Fitting a minibinder to the strands of a DUF1883 protein

An exposed beta strand poses two chemical problems at once. Its backbone needs hydrogen bond partners at the right distance and angle, while its side chains need neighbours of suitable shape and polarity. The site on this target, a DUF1883 domain-containing protein from Bacillota, combines such strands with aromatic rings and scattered charges. All structures and binding effects described here were computed, and none was measured.

The target sequence: MVQVPYYDNPGGALAVTVELPHAANVYLVDQANFNAHQRGDHFTYFGGHYDESPVTIRVSGAGRWYLIAENGSGEQYRYTWSK

The starting design, a 94-residue minibinder: VPSPSREDYFLYFHVRGRPYPFGGRTPEQARRNAARFVRVVRGFSRRVLRDLLANLRRILAHYRGLLDEPHPEVVRANIRAVQRIMRKIRRLLA

Here is the predicted structure of the unmutated complex.
Amino acid sequence: MVQVPYYDNPGGALAVTVELPHAANVYLVDQANFNAHQRGDHFTYFGGHYDESPVTIRVSGAGRWYLIAENGSGEQYRYTWSK
Amino acid sequence: VPSPSREDYFLYFHVRGRPYPFGGRTPEQARRNAARFVRVVRGFSRRVLRDLLANLRRILAHYRGLLDEPHPEVVRANIRAVQRIMRKIRRLLA
């Protein structure tokens, strides 16, 4: 079980900048949608499929935001949260 | 100075293993994706539509919190797109 990166946002805008070595699906989700994703249920997310790097995904709102990267090879990526 | 990263406010709905875009990186793309997505939601179950509608209320609040960030014209276009989709869903659930 891999630890999913998250940021506990006190409120306002939140960004994550992701450096991808290869194309990948990258999702930024709130708690409700993270839970739905973990159940295999439908969910909404910011992000998508990226074949460029770096990418900055922006959201807003208090609560925990999870960064999910889906790649077939398990390749490493770097990320930085910013306000 | 590092190369500027792409700013992304793009939004998807993922159901039964398929992603559906319903936001855009430009105002024109947001309009096109919303129009397409409005047709797609007709095939969703009532449970999925109710869950999506509740989720879209949260999404709308997330976008409204981004109006002071770069590219507010894109954020505003995505607000309008979400509102259009919500109206369609409410009609289907009526």

In the starting model, the binder's first strand and the loop before it paired with the target backbone at Phe43, Tyr45, Gly47, Thr56 and Arg58. Its second helix reached from target Asp41 across Phe46 to Ser60. Each variant was made from the best design so far and compared with it.

Val48Ile with His62Phe, both in the second helix, probably impaired binding in the model. Isoleucine touched target His42 as valine had. Phenylalanine kept histidine's contacts with target Phe46 and Trp65, but the hydrogen bonds to target Ser60 disappeared. That loss may have mattered, although neither replacement was tested alone.

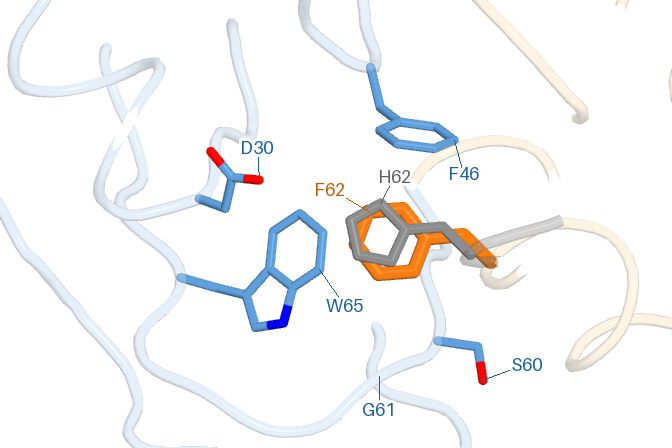
His62Phe near target Phe46, Ser60 and Trp65, with the old side chain gray, the new one orange and target residues blue. Each close-up shows one of several predicted models, with close polar atoms joined by dashes; only those that persist from model to model count as bonds in the text.

Phe13Val, in the binder's first strand, was classed as neutral for predicted affinity. The ring had rested against target His42, Phe43 and Thr44, whereas valine reached only Thr44. The wider coverage apparently added little.

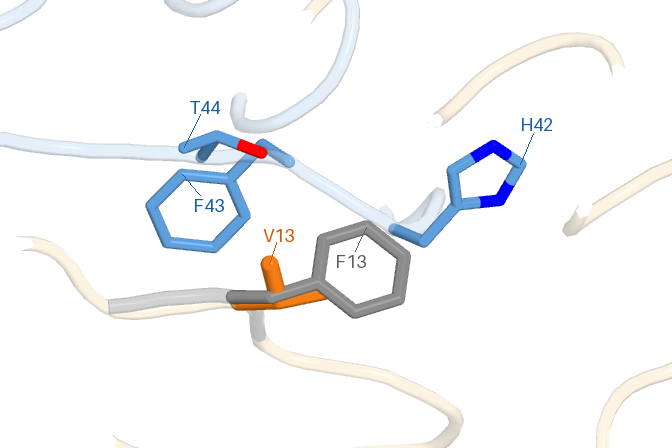
Phe13Val beside target His42, Phe43 and Thr44.

The next replacement evaluated was Glu7Phe, in the binder's opening loop, and it was predicted to bind about as tightly as the starting design. Contact with target Thr56 remained, and a salt bridge with target Arg58 gave way to packing. An aromatic ring can lie against arginine, which may have compensated.

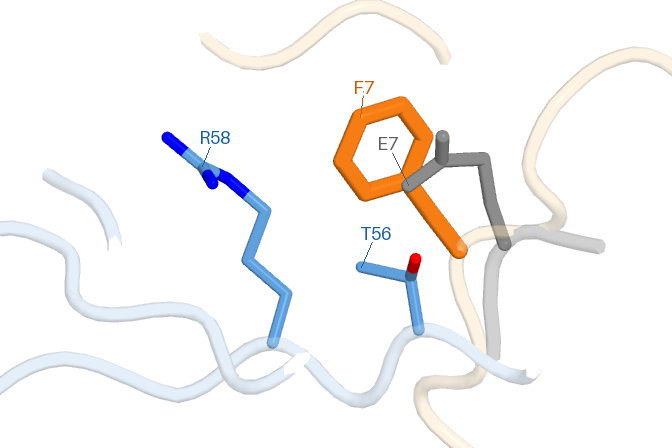
Glu7Phe beside target Thr56 and Arg58.

Tyr63Trp with Gly65Gln, in the second helix, was expected to impair binding. Tryptophan still met target Phe46, and glutamine formed a hydrogen bond to target Ser60, which glycine had only grazed. However, binder Asp8 lost its backbone bonds to target Thr56 and Arg58, suggesting that the bulkier pair disturbed the fit elsewhere.

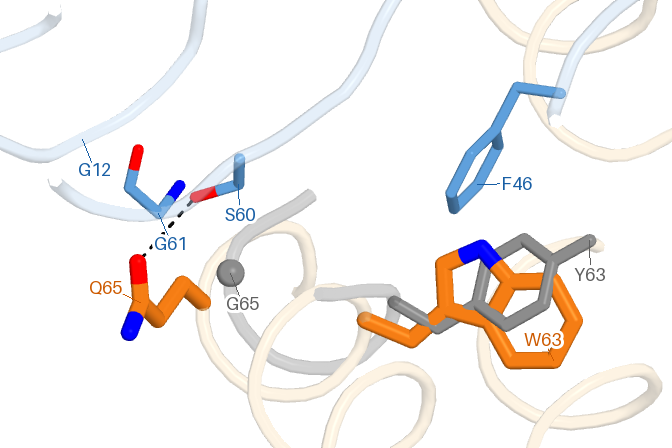
Tyr63Trp and Gly65Gln near target Phe46, Ser60 and Gly61.

The binder replacement Arg58Gln fell in the neutral class for computed affinity. This helix arginine had formed a salt bridge with target Asp30, while glutamine found no lasting partner. Water competes for surface charges, so the bridge may have been worth little.

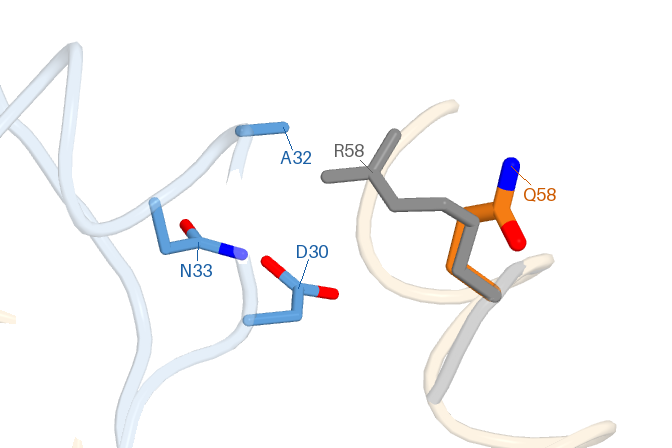
Binder Arg58Gln near target Asp30, Ala32 and Asn33.

Gly65Ser was evaluated on its own, and gave a looser predicted binder than the starting design. Like glutamine, serine gained a hydrogen bond to target Ser60, but binder Asp8 lost its backbone bond to target Arg58, and binder Leu66 lost its packing there. Together, the two variants suggested little room for a side chain at position 65.

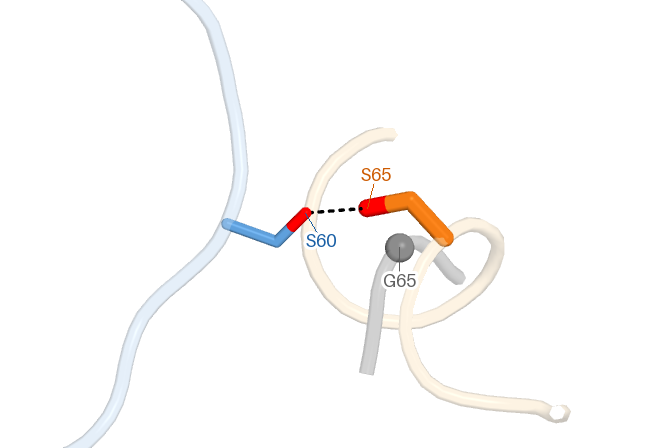
Gly65Ser beside target Ser60.

Ser5His, in the opening loop, probably made no difference to modelled binding. A hydrogen bond to target Thr56 was exchanged for contact between histidine and the ring of target Pro54, apparently an even trade.

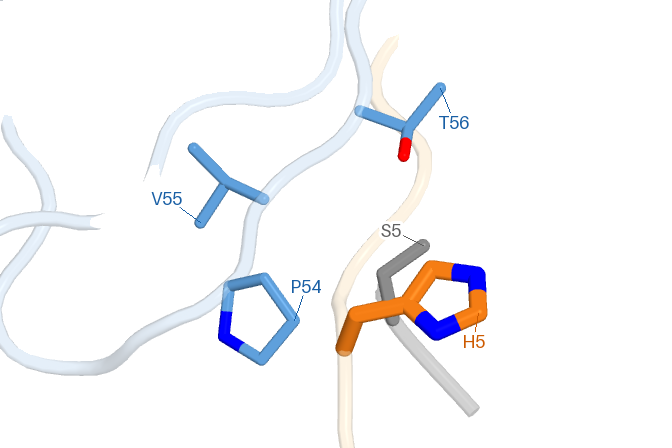
Ser5His near target Pro54, Val55 and Thr56.

His62Ser was classed as enhancing predicted affinity, and became the best design so far. Serine gave up the contacts with target Phe46 and Trp65 but kept a hydrogen bond to the backbone of target Ser60, while binder Pro70 came to rest on target Arg58. A small polar group may have let the helix settle while supplying a bond that phenylalanine's ring could not.

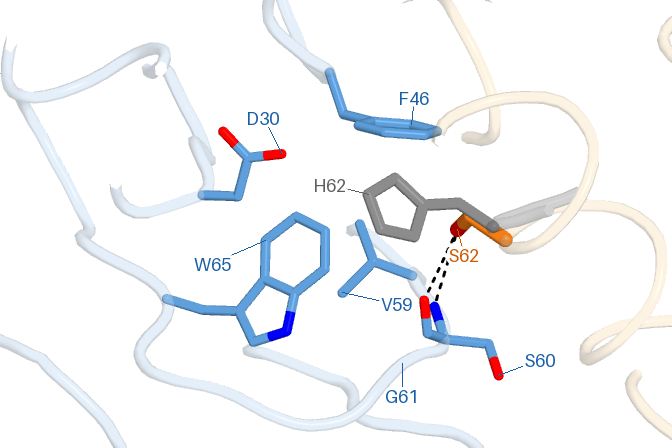
His62Ser near target Phe46, Ser60 and Trp65.

With Arg25Tyr, in a binder loop, the prediction was looser binding than that of the best design so far. Arginine had brushed target Gly47, His49 and Tyr50, and tyrosine brushed only Tyr50. Binder Glu69 and Pro70 lost packing elsewhere, but such faint local contacts did not explain the result.

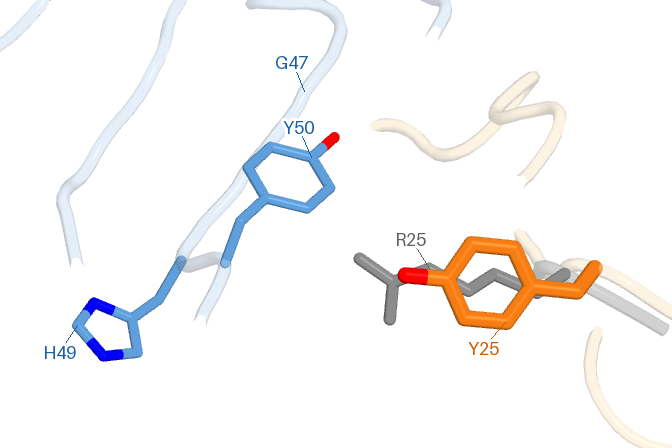
Arg25Tyr near target Gly47, His49 and Tyr50.

Tyr9Asp in the opening loop, with Arg47Asn in the second helix, was predicted to impair binding severely. Tyrosine had leaned on target Arg58, whereas aspartate merely skimmed the target from Gly47 to Tyr50. Asparagine lost arginine's salt bridge with target Asp41. Binder Glu7 also lost its bridge to target Arg58, and binder Asp8 its hold on target Tyr50. Three consecutive acidic residues may have rearranged the loop, though either replacement could have contributed to the decline.

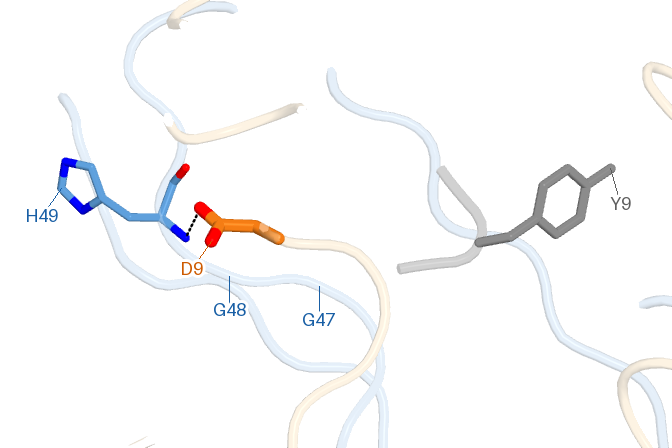
Tyr9Asp near target Gly47, Gly48 and His49, with the old binder laid onto the new pose.

Tyr12Phe, in the first strand, was rated neutral for predicted affinity. Both residues paired with the backbone of target Tyr45 and covered target Tyr45, Gly47 and Gly48. Glycines leave a flat surface for a ring, and the hydroxyl seemed dispensable.

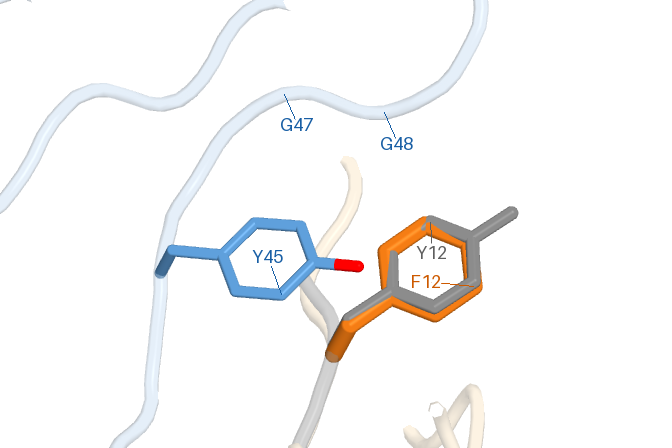
Tyr12Phe beside target Tyr45, Gly47 and Gly48.

Phe10Ser, just before that strand, gave a tighter predicted binder than the best design so far and was carried forward. Both residues made the same backbone bond with target Gly47, and binder Glu69 gained packing on target Arg58. The ring had no steady packing partner on the target, so a small polar residue may have suited the loop better, but the contacts left the cause uncertain.

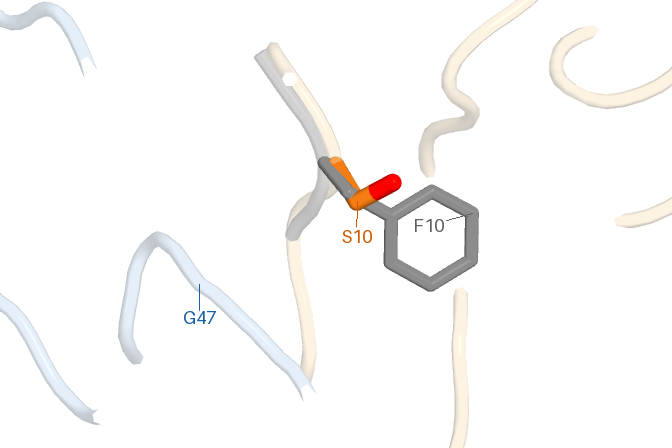
Phe10Ser beside target Gly47.

Leu11Ile with Pro19Asp probably improved binding in the model, and both were kept. In the first strand, leucine had touched target Thr44 and Phe46, while isoleucine touched only Phe46 and binder Phe13 picked up Thr44. In the second strand, proline had scarcely reached target Tyr45, whereas aspartate lay against it and formed a hydrogen bond. That bond or isoleucine's preference for strands could have helped, but the replacements were not separated.

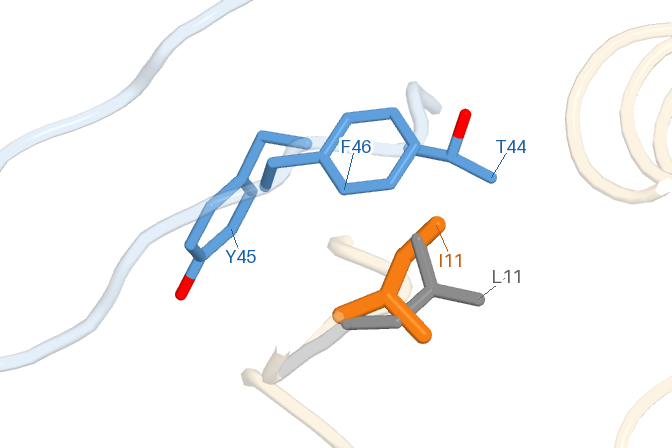
Leu11Ile near target Thr44, Tyr45 and Phe46.

Phe13Tyr with Leu66Arg was classed as greatly reducing predicted affinity. Tyrosine kept the ring's contacts and added a hydrogen bond to target His42. In the second helix, arginine bonded to the backbone of target Arg58 but lost leucine's contact with target Ala13, and binder Tyr9, Glu69 and Pro70 all lost packing. Placing a positive charge beside target Arg58, or taking the new hydroxyl away from water, may have cost more than the bonds repaid.

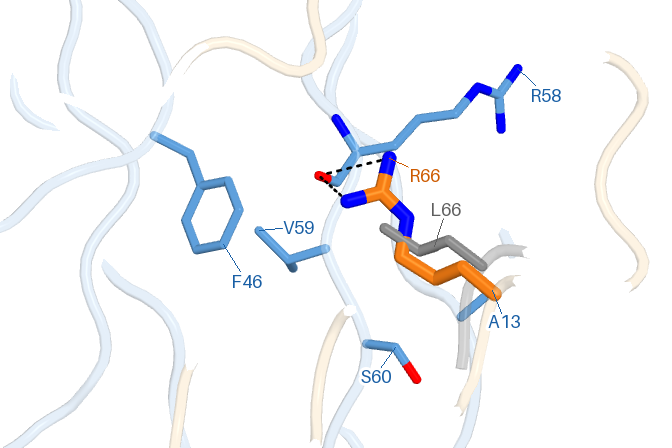
Leu66Arg near target Ala13, Arg58, Val59 and Ser60.

Leu66Thr was evaluated next, and was predicted to bind about as tightly as the best design so far, so leucine stayed. Threonine kept the contacts with target Arg58 and Val59 and gave up those with Ala13 and Ser60. A compact, uncharged side chain appeared sufficient.

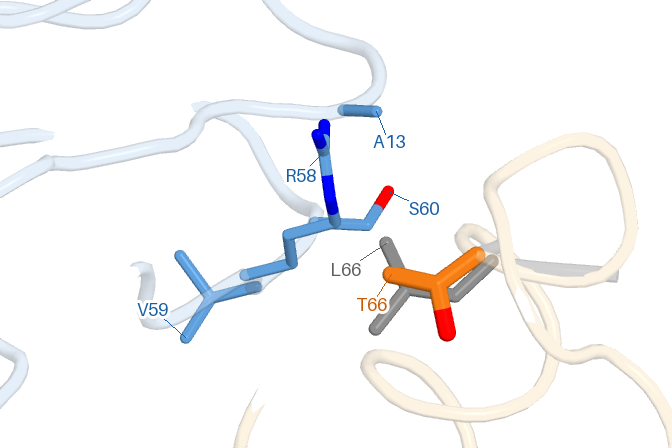
Leu66Thr near target Ala13, Arg58, Val59 and Ser60.

Arg6Asn, in the opening loop, probably made no difference to computed binding and was not kept. Both residues touched target Val55 and paired with the backbone of target Thr56, neither of which calls for a positive charge.

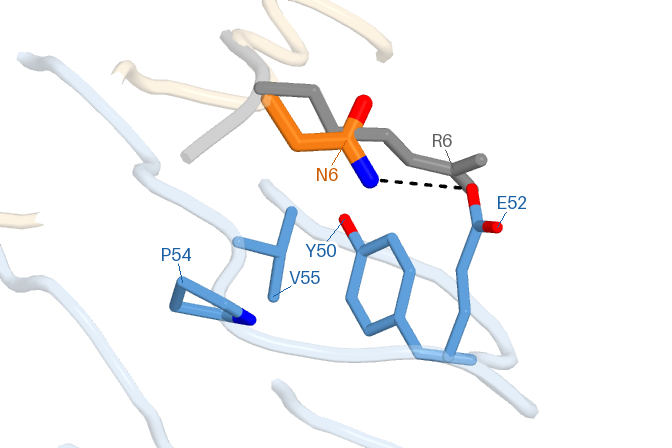
Arg6Asn near target Tyr50, Glu52, Pro54 and Val55.

Val48Glu, in the second helix, was classed as neutral for predicted affinity and was set aside. Glutamate rested against target His42 as valine had, suggesting that this contact tolerated quite different chemistry.

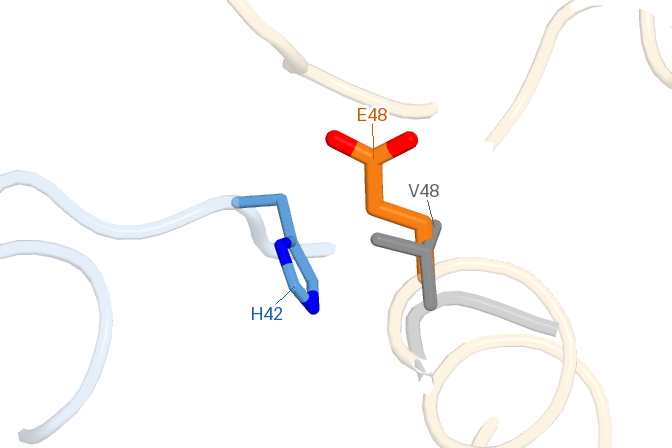
Val48Glu beside target His42.

The best design overall carried Phe10Ser, Leu11Ile, Pro19Asp and His62Ser. It was predicted to bind far better than the starting design, and its interface was modelled with confidence.

Its sequence: VPSPSREDYSIYFHVRGRDYPFGGRTPEQARRNAARFVRVVRGFSRRVLRDLLANLRRILASYRGLLDEPHPEVVRANIRAVQRIMRKIRRLLA

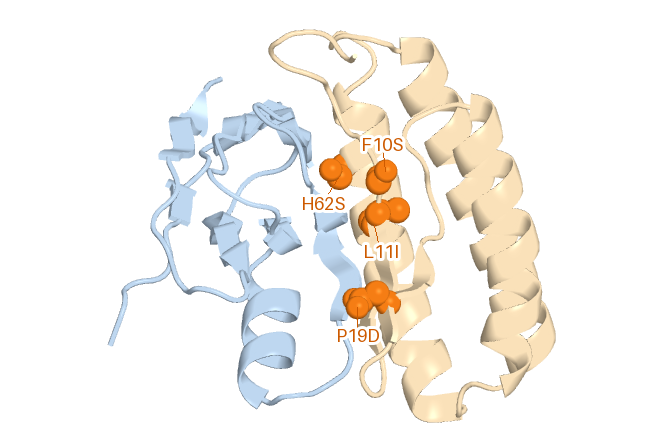
The final complex, with the target pale blue, the binder pale orange and side chains that differ from the start as orange spheres.

The predictions favored a binder that paired its backbone with the target through positions 6, 8, 10, 12 and 14. Around that framework, binder Ile11, Ile59 and Tyr63 surrounded target Phe46, and a ring at binder position 12, either tyrosine or phenylalanine, covered the target's glycines. Small polar residues were favored at binder positions 10 and 62, as was Ile11 together with an Asp19 that bonded to target Tyr45. Glycine did best at binder position 65, and leucine or threonine served at 66. Binder positions 5, 6, 7, 48 and 58 each tolerated a different side chain, and position 13 accepted valine.

The predictions went against adding a side chain at binder position 65 or putting tyrosine at 25. Evidence from paired replacements also argued for keeping binder Tyr9 and Arg47, and for caution with phenylalanine at 62, tyrosine at 13 and arginine at 66. Several variants gained a hydrogen bond yet were predicted to bind less well, so the models favored new polar contacts that left the backbone pairing and the packing around target Arg58 intact.